# Shaping a minibinder against a bacterial anti-sigma-factor antagonist

The target is a bacterial anti-sigma-factor antagonist.

Target sequence: MAQSEITRQARQVIVKPGTDLVASMADGFREELQQVIRESPESVTIDLTGVEMVDSVGIGVMIAVYNSLAKVEGMLKVINANKNILNLFRTMRLDRHFTVEGTA

Starting binder sequence: SKEEIMKAVAELRKEAEKMKPNKKAYKKAMKLLDEFEKDPSNVKIVSKLFEVFLFYAPDVEKSFDLLVKLLNLVQQ

Modelled complex:
Amino acid sequence: MAQSEITRQARQVIVKPGTDLVASMADGFREELQQVIRESPESVTIDLTGVEMVDSVGIGVMIAVYNSLAKVEGMLKVINANKNILNLFRTMRLDRHFTVEGTA
Amino acid sequence: SKEEIMKAVAELRKEAEKMKPNKKAYKKAMKLLDEFEKDPSNVKIVSKLFEVFLFYAPDVEKSFDLLVKLLNLVQQ
Repeated sequence: MAQSEITRQARQVIVKPGTDLVASMADGFREELQQVIRESPESVTIDLTGVEMVDSVGIGVMIAVYNSLAKVEGMLKVINANKNILNLFRTMRLDRHFTVEGTA
Repeated sequence: SKEEIMKAVAELRKEAEKMKPNKKAYKKAMKLLDEFEKDPSNVKIVSKLFEVFLFYAPDVEKSFDLLVKLLNLVQQ
């Protein structure tokens, strides 16, 4: 079961996995985000600090989150992506669908 | 290799068939795959394939894995 650090301020939720977004943590991470989305947040920010790699399962969870938020006009933002993850997201054209930011 | 590239393309065509309830996405995926077969070194086509498959294919994880394999084969 994934143990993300979750910060709630009004209807804005920041989710910080703190570990790689890969198959071994996927069920827990998916479950955490489903619970967050049930709160009908205005925005969900996934903070990738401490995340070195995202695999197909991690990408799948992010796409599902994006689709669920779009139904309620909520926004997805991804921040603190390292250089490799940022390049991957841009290659996949995910940055055309939601905000993706690298590290400062 | 070219053989591995065409095998990955064949797998992606199978995934695109599952998009058929979304006729527009299906047609776009198949057109991009046709374009890629004519220019199999073109990374920009692979990027467009990612966008279509990740948002419209029912099995996102399989589509992602196939497209990463394709991207790696194109880039060496």

All structures and binding effects described here are computed estimates, and none has been tested by experiment.

## The hydrophobic core

Trial 1 makes the mutation F55M in the binder's third helix, and the model expects binding to fall sharply. Phe55 rests against the target's Ile63, Tyr66, Leu94 and His97, whereas the methionine variant cannot be placed reliably. This partly aromatic patch probably prefers a rigid ring to a flexible chain. The starting design remains the current lead.

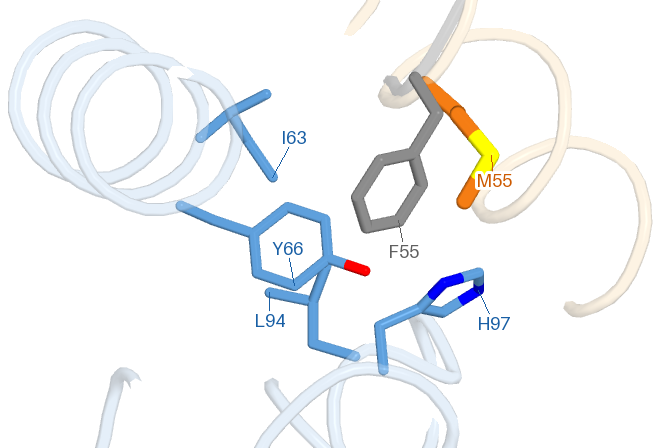
F55M is overlaid on the earlier pose, with the old side chain gray, the new one orange and target Ile63, Tyr66, Leu94 and His97 blue. Each close-up shows one of several predicted models, with close polar atoms joined by dashes; the text counts only contacts that most of the models share.

Trial 2 pairs E61R with F64L in helix 4, and the prediction is a worse binder. Glu61 originally lies against target Ser56 and Val57, and Phe64 against target Ser56, Ile59 and Met92. The variant has no dependable pose, and the charge reversal cannot be separated from the loss of the ring. Neither mutation is kept.

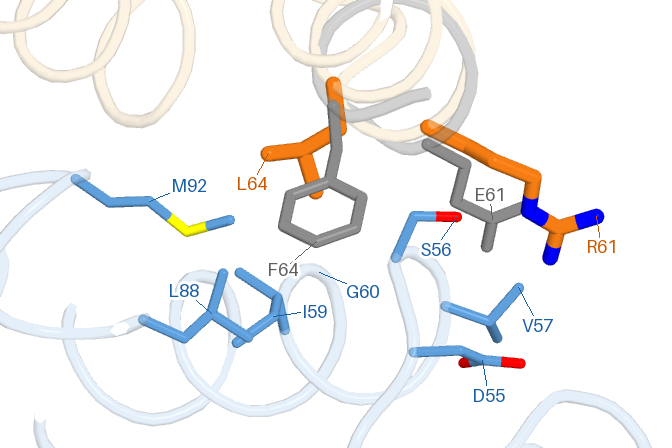
E61R and F64L appear with target Ser56, Val57, Ile59 and Met92.

In trial 3, L54R in helix 3 is predicted to hinder binding severely and is dropped. Leu54 meets the nonpolar side chains of target Ile59 and Met92. Arginine would bring a charge into that greasy contact, which may explain why no convincing complex emerges.

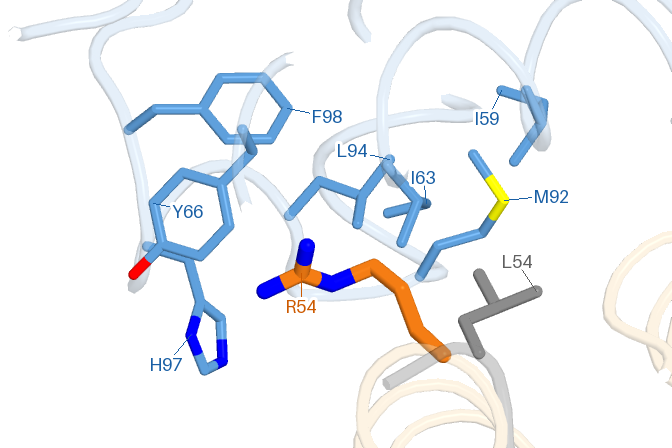
L54R is overlaid on the earlier pose near target Ile59, Ile63 and Met92.

For F64N in trial 4, the model expects a steep drop in binding, so the current lead stands. With asparagine replacing the ring beside target Ser56, Ile59 and Met92, the binder's placement becomes uncertain. A polar amide probably finds too few hydrogen-bond partners here to repay the cost of shedding water.

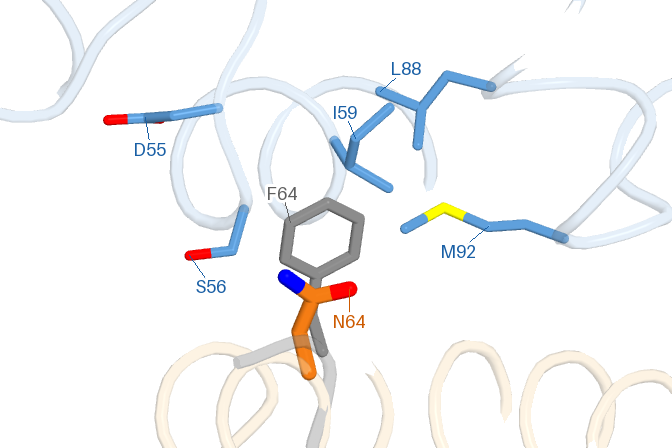
F64N is shown with target Ser56, Ile59, Leu88 and Met92.

## Polar contacts and the rim

Trial 5 combines E51D in helix 3 with E61H, giving what is expected to be a weaker binder. Glu51 forms salt bridges with target Arg93 and Arg96 and a hydrogen bond with target His97. Aspartate keeps the charge but may lack the reach. However, histidine also replaces the glutamate beside target Ser56 and Val57, and no reliable pose tells the effects apart. Both are discarded.

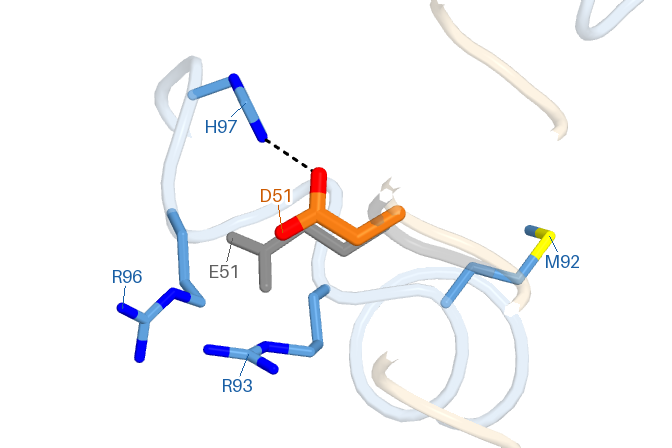
E51D is shown with target Arg93, Arg96 and His97.

In trial 6, E61W and D65Q in helix 4 are together predicted to hinder binding greatly, and neither is retained. Glu61 touches target Ser56 and Val57, while Asp65 hydrogen-bonds to that same serine. The variant lacks a trustworthy placement, and either added bulk or lost negative charge could be responsible.

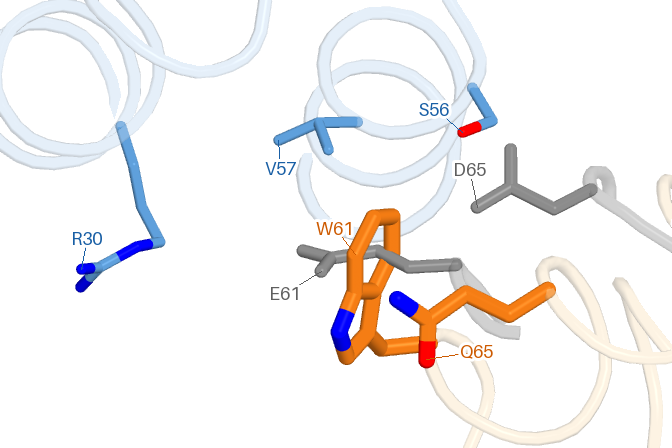
E61W and D65Q appear with target Arg30, Ser56 and Val57.

For S47R in helix 3, trial 7, the model expects binding to fall. Ser47 hydrogen-bonds to the backbone of target Thr91, a close approach suited to a small side chain. Arginine yields no clear pose, perhaps because it is too long or is repelled by target Arg93. Serine stays.

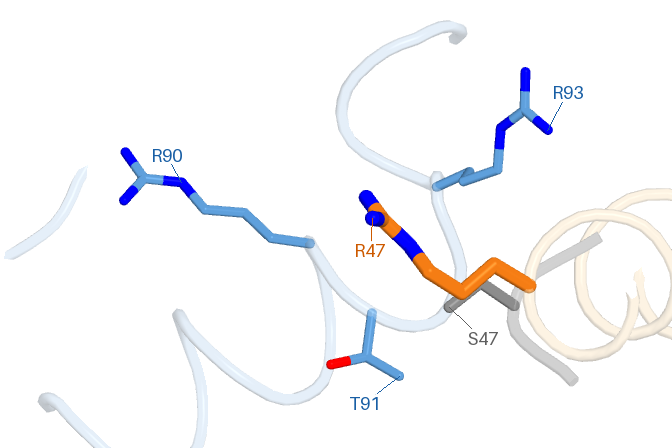
S47R is shown with target Arg90, Thr91 and Arg93.

Trial 8 introduces E51Q alone, and the forecast is a far worse binder, so Glu51 remains. Glutamine is about the same size and can still hydrogen-bond, but it cannot form salt bridges with target Arg93 and Arg96. That such a small change leaves the complex unresolved suggests that the charge matters.

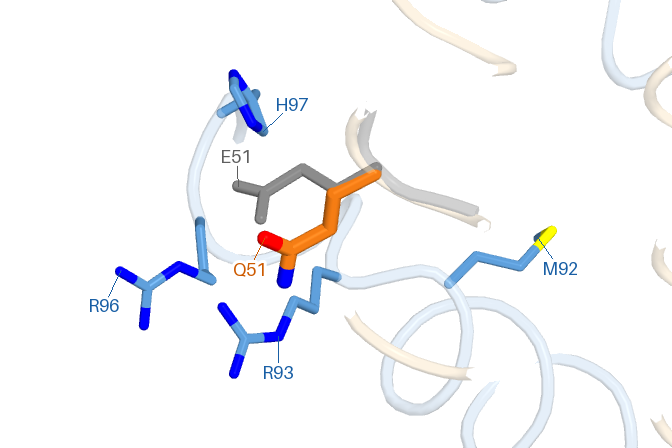
E51Q is overlaid on the earlier pose beside target Arg93, Arg96 and His97.

In trial 9, L71G in helix 4 is predicted to hinder binding and is set aside. Leu71 only grazes target Thr91, so contacts hardly explain the result or the variant's uncertain pose. Glycine may instead loosen the helix.

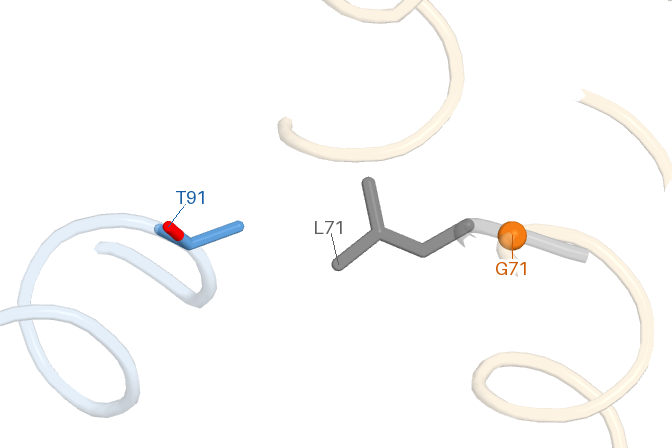
L71G is shown beside target Thr91.

## Around target Ser56, Met92 and Arg93

For F64Y in trial 10, the model expects binding to rise. Tyrosine touches target Ser56, Ile59 and Met92 just as phenylalanine does, so the contacts do not explain the gain. Its hydroxyl may suit a partly exposed site. Tyr64 enters the current lead.

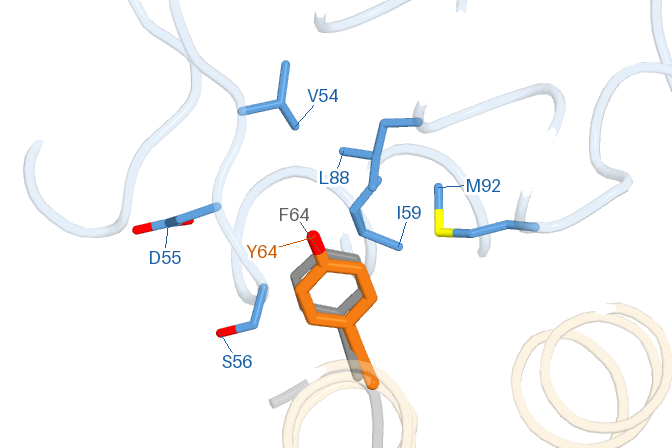
F64Y is shown with target Asp55, Ser56, Ile59 and Met92.

Trial 11 makes K48N in helix 3, probably a neutral change according to the model. Lys48 leans on target Arg93, and asparagine hydrogen-bonds to it instead, while binder Glu51 loses its salt bridge to that arginine. Gain and loss may cancel, and Lys48 stays.

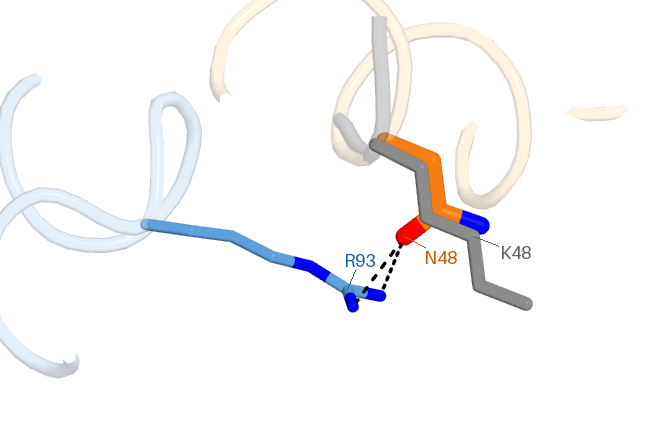
K48N is shown beside target Arg93.

In trial 12, S47F is predicted to hinder binding badly and is not kept. Ser47 sits by target Thr91 and Arg93, but Phe47 lands on target Ile63, Tyr66, Leu94 and His97, with a backbone hydrogen bond to target Asn67. That patch normally holds binder Phe55, and binder Leu54 also loses touch with target Ile59. The ring apparently does not fit the serine's place and shifts the whole binder.

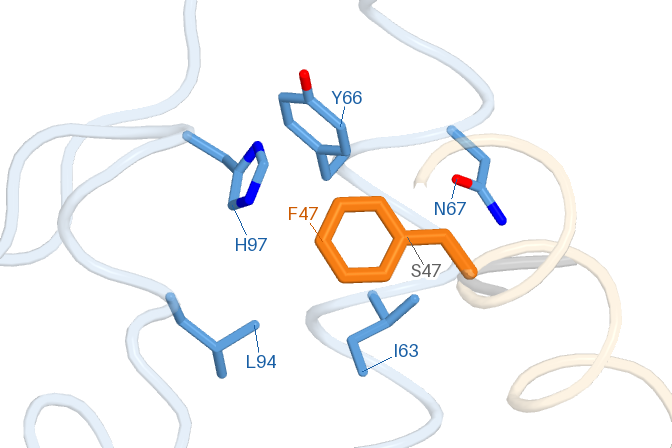
S47F is shown with the old binder overlaid on the new pose, near target Ile63, Tyr66, Asn67, Leu94 and His97.

For trial 13, with K44E in helix 3 and V68L in helix 4, the model expects binding to rise. Neither original residue contacts the target steadily. Glu44 now forms a salt bridge with target Arg93, and the longer Leu68 just reaches target Leu88. Either could contribute, and both join the current lead.

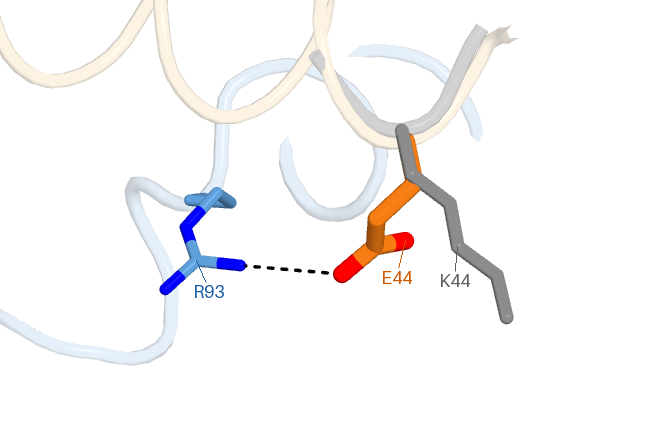
K44E is shown beside target Arg93.

Trial 14 makes Y64A, and the prediction is a better binder, which becomes the current lead. Alanine keeps the contacts with target Ser56 and Ile59 but gives up Met92. Meanwhile, binder Leu54 gains target Ile63, and binder Leu68 gains target Ser56. A small, nonpolar, helix-favoring residue may let the helices settle closer, without the polar burden of asparagine. Alanine is tested only with Glu44 and Leu68 present, so its benefit may depend on them.

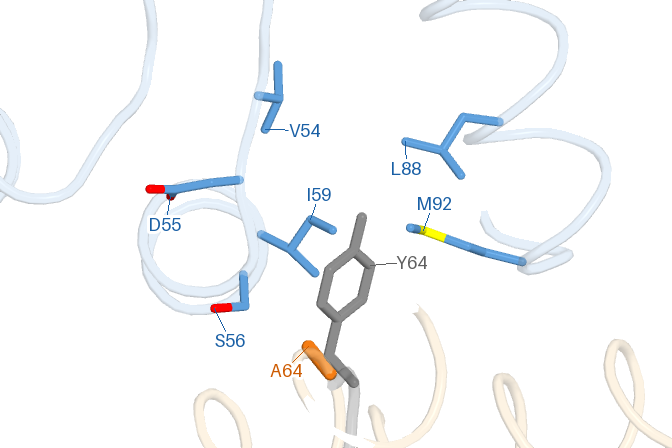
Y64A is shown with target Ser56, Ile59, Leu88 and Met92.

## The target's arginine patch

In trial 15, E51W is predicted to hinder binding severely, and Glu51 stays. Tryptophan is bulky and uncharged, a poor substitute for a carboxylate linking target Arg93, Arg96 and His97. As with the other replacements here, no reliable complex emerges.

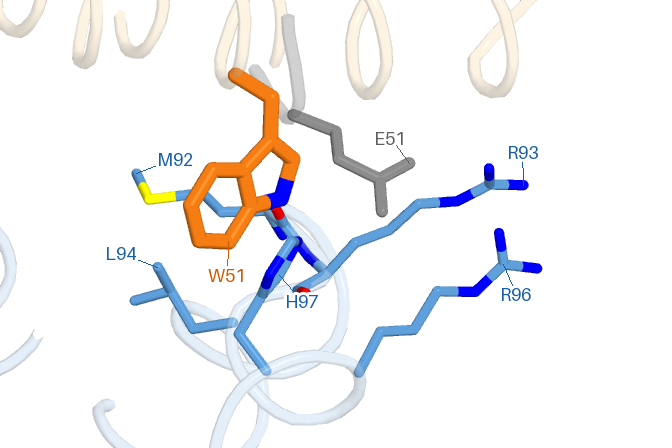
E51W is shown with target Arg93, Arg96 and His97.

Trial 16 couples E44L with K48R, which the model rates as probably neutral. Leu44 gives up the salt bridge to target Arg93 and finds no steady partner, while Arg48 brushes that arginine as lightly as Lys48 does. The bridge seems dispensable, unless the two mutations offset each other. The current lead is unchanged.

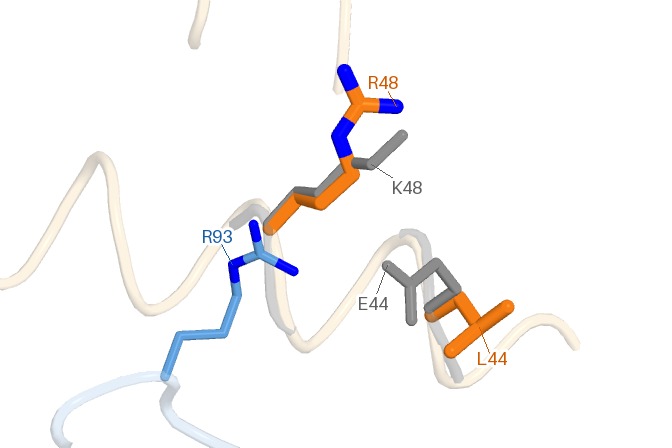
E44L and K48R appear beside target Arg93.

In trial 17, E44Q is predicted to be binding-neutral, and Glu44 is retained. Glutamine reduces the salt bridge with target Arg93 to a glancing contact, so that bridge probably adds little. This hints that V68L matters more in trial 13, although it is never tested alone.

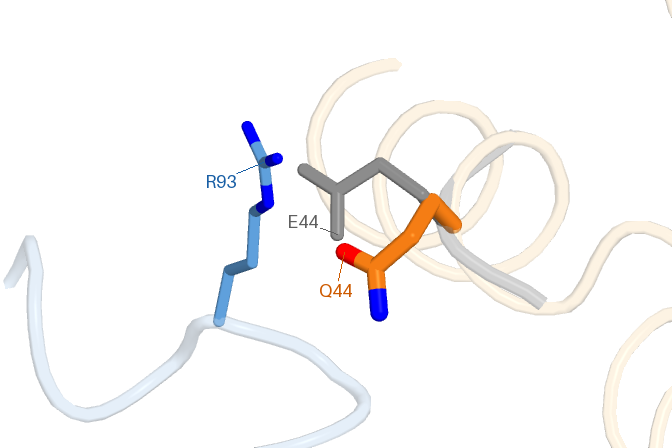
E44Q is shown beside target Arg93.

## The whole interface

The best design overall comes from trial 14. It differs from the start by K44E, F64A and V68L, and is predicted to bind far better, with a confidently modeled interface.

Final binder sequence: SKEEIMKAVAELRKEAEKMKPNKKAYKKAMKLLDEFEKDPSNVEIVSKLFEVFLFYAPDVEKSADLLLKLLNLVQQ

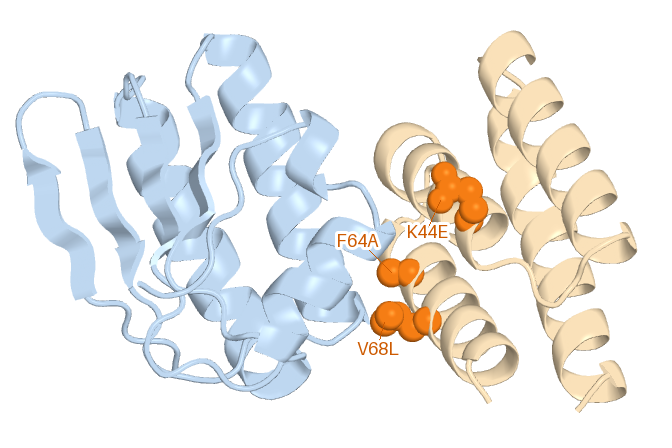
The final complex shows the target in pale blue and the binder in pale orange, with side chains that differ from the start as orange spheres.

The predictions favor a binder with a nonpolar center: an aromatic Phe55 against target Ile63, Tyr66, Leu94 and His97, and an aliphatic Leu54 against target Ile59, Ile63 and Met92. Beside it, they favor glutamate at binder position 51 to pair with target Arg93 and Arg96, and a small hydrogen-bonding Ser47 at the backbone of target Thr91.

Along binder helix 4, the preferred combination is a compact Ala64 with leucines at 68 and 71. Glu61, which pairs with target Arg30 in the final model, is worth keeping, although it is only ever changed alongside another residue. Binder positions 44 and 48 tolerate the substitutions tried. The predictions argue against methionine at 55, positive charge at 54, a small polar amide at 64, bulk at 47, glycine at 71 and loss of the negative charge at 51.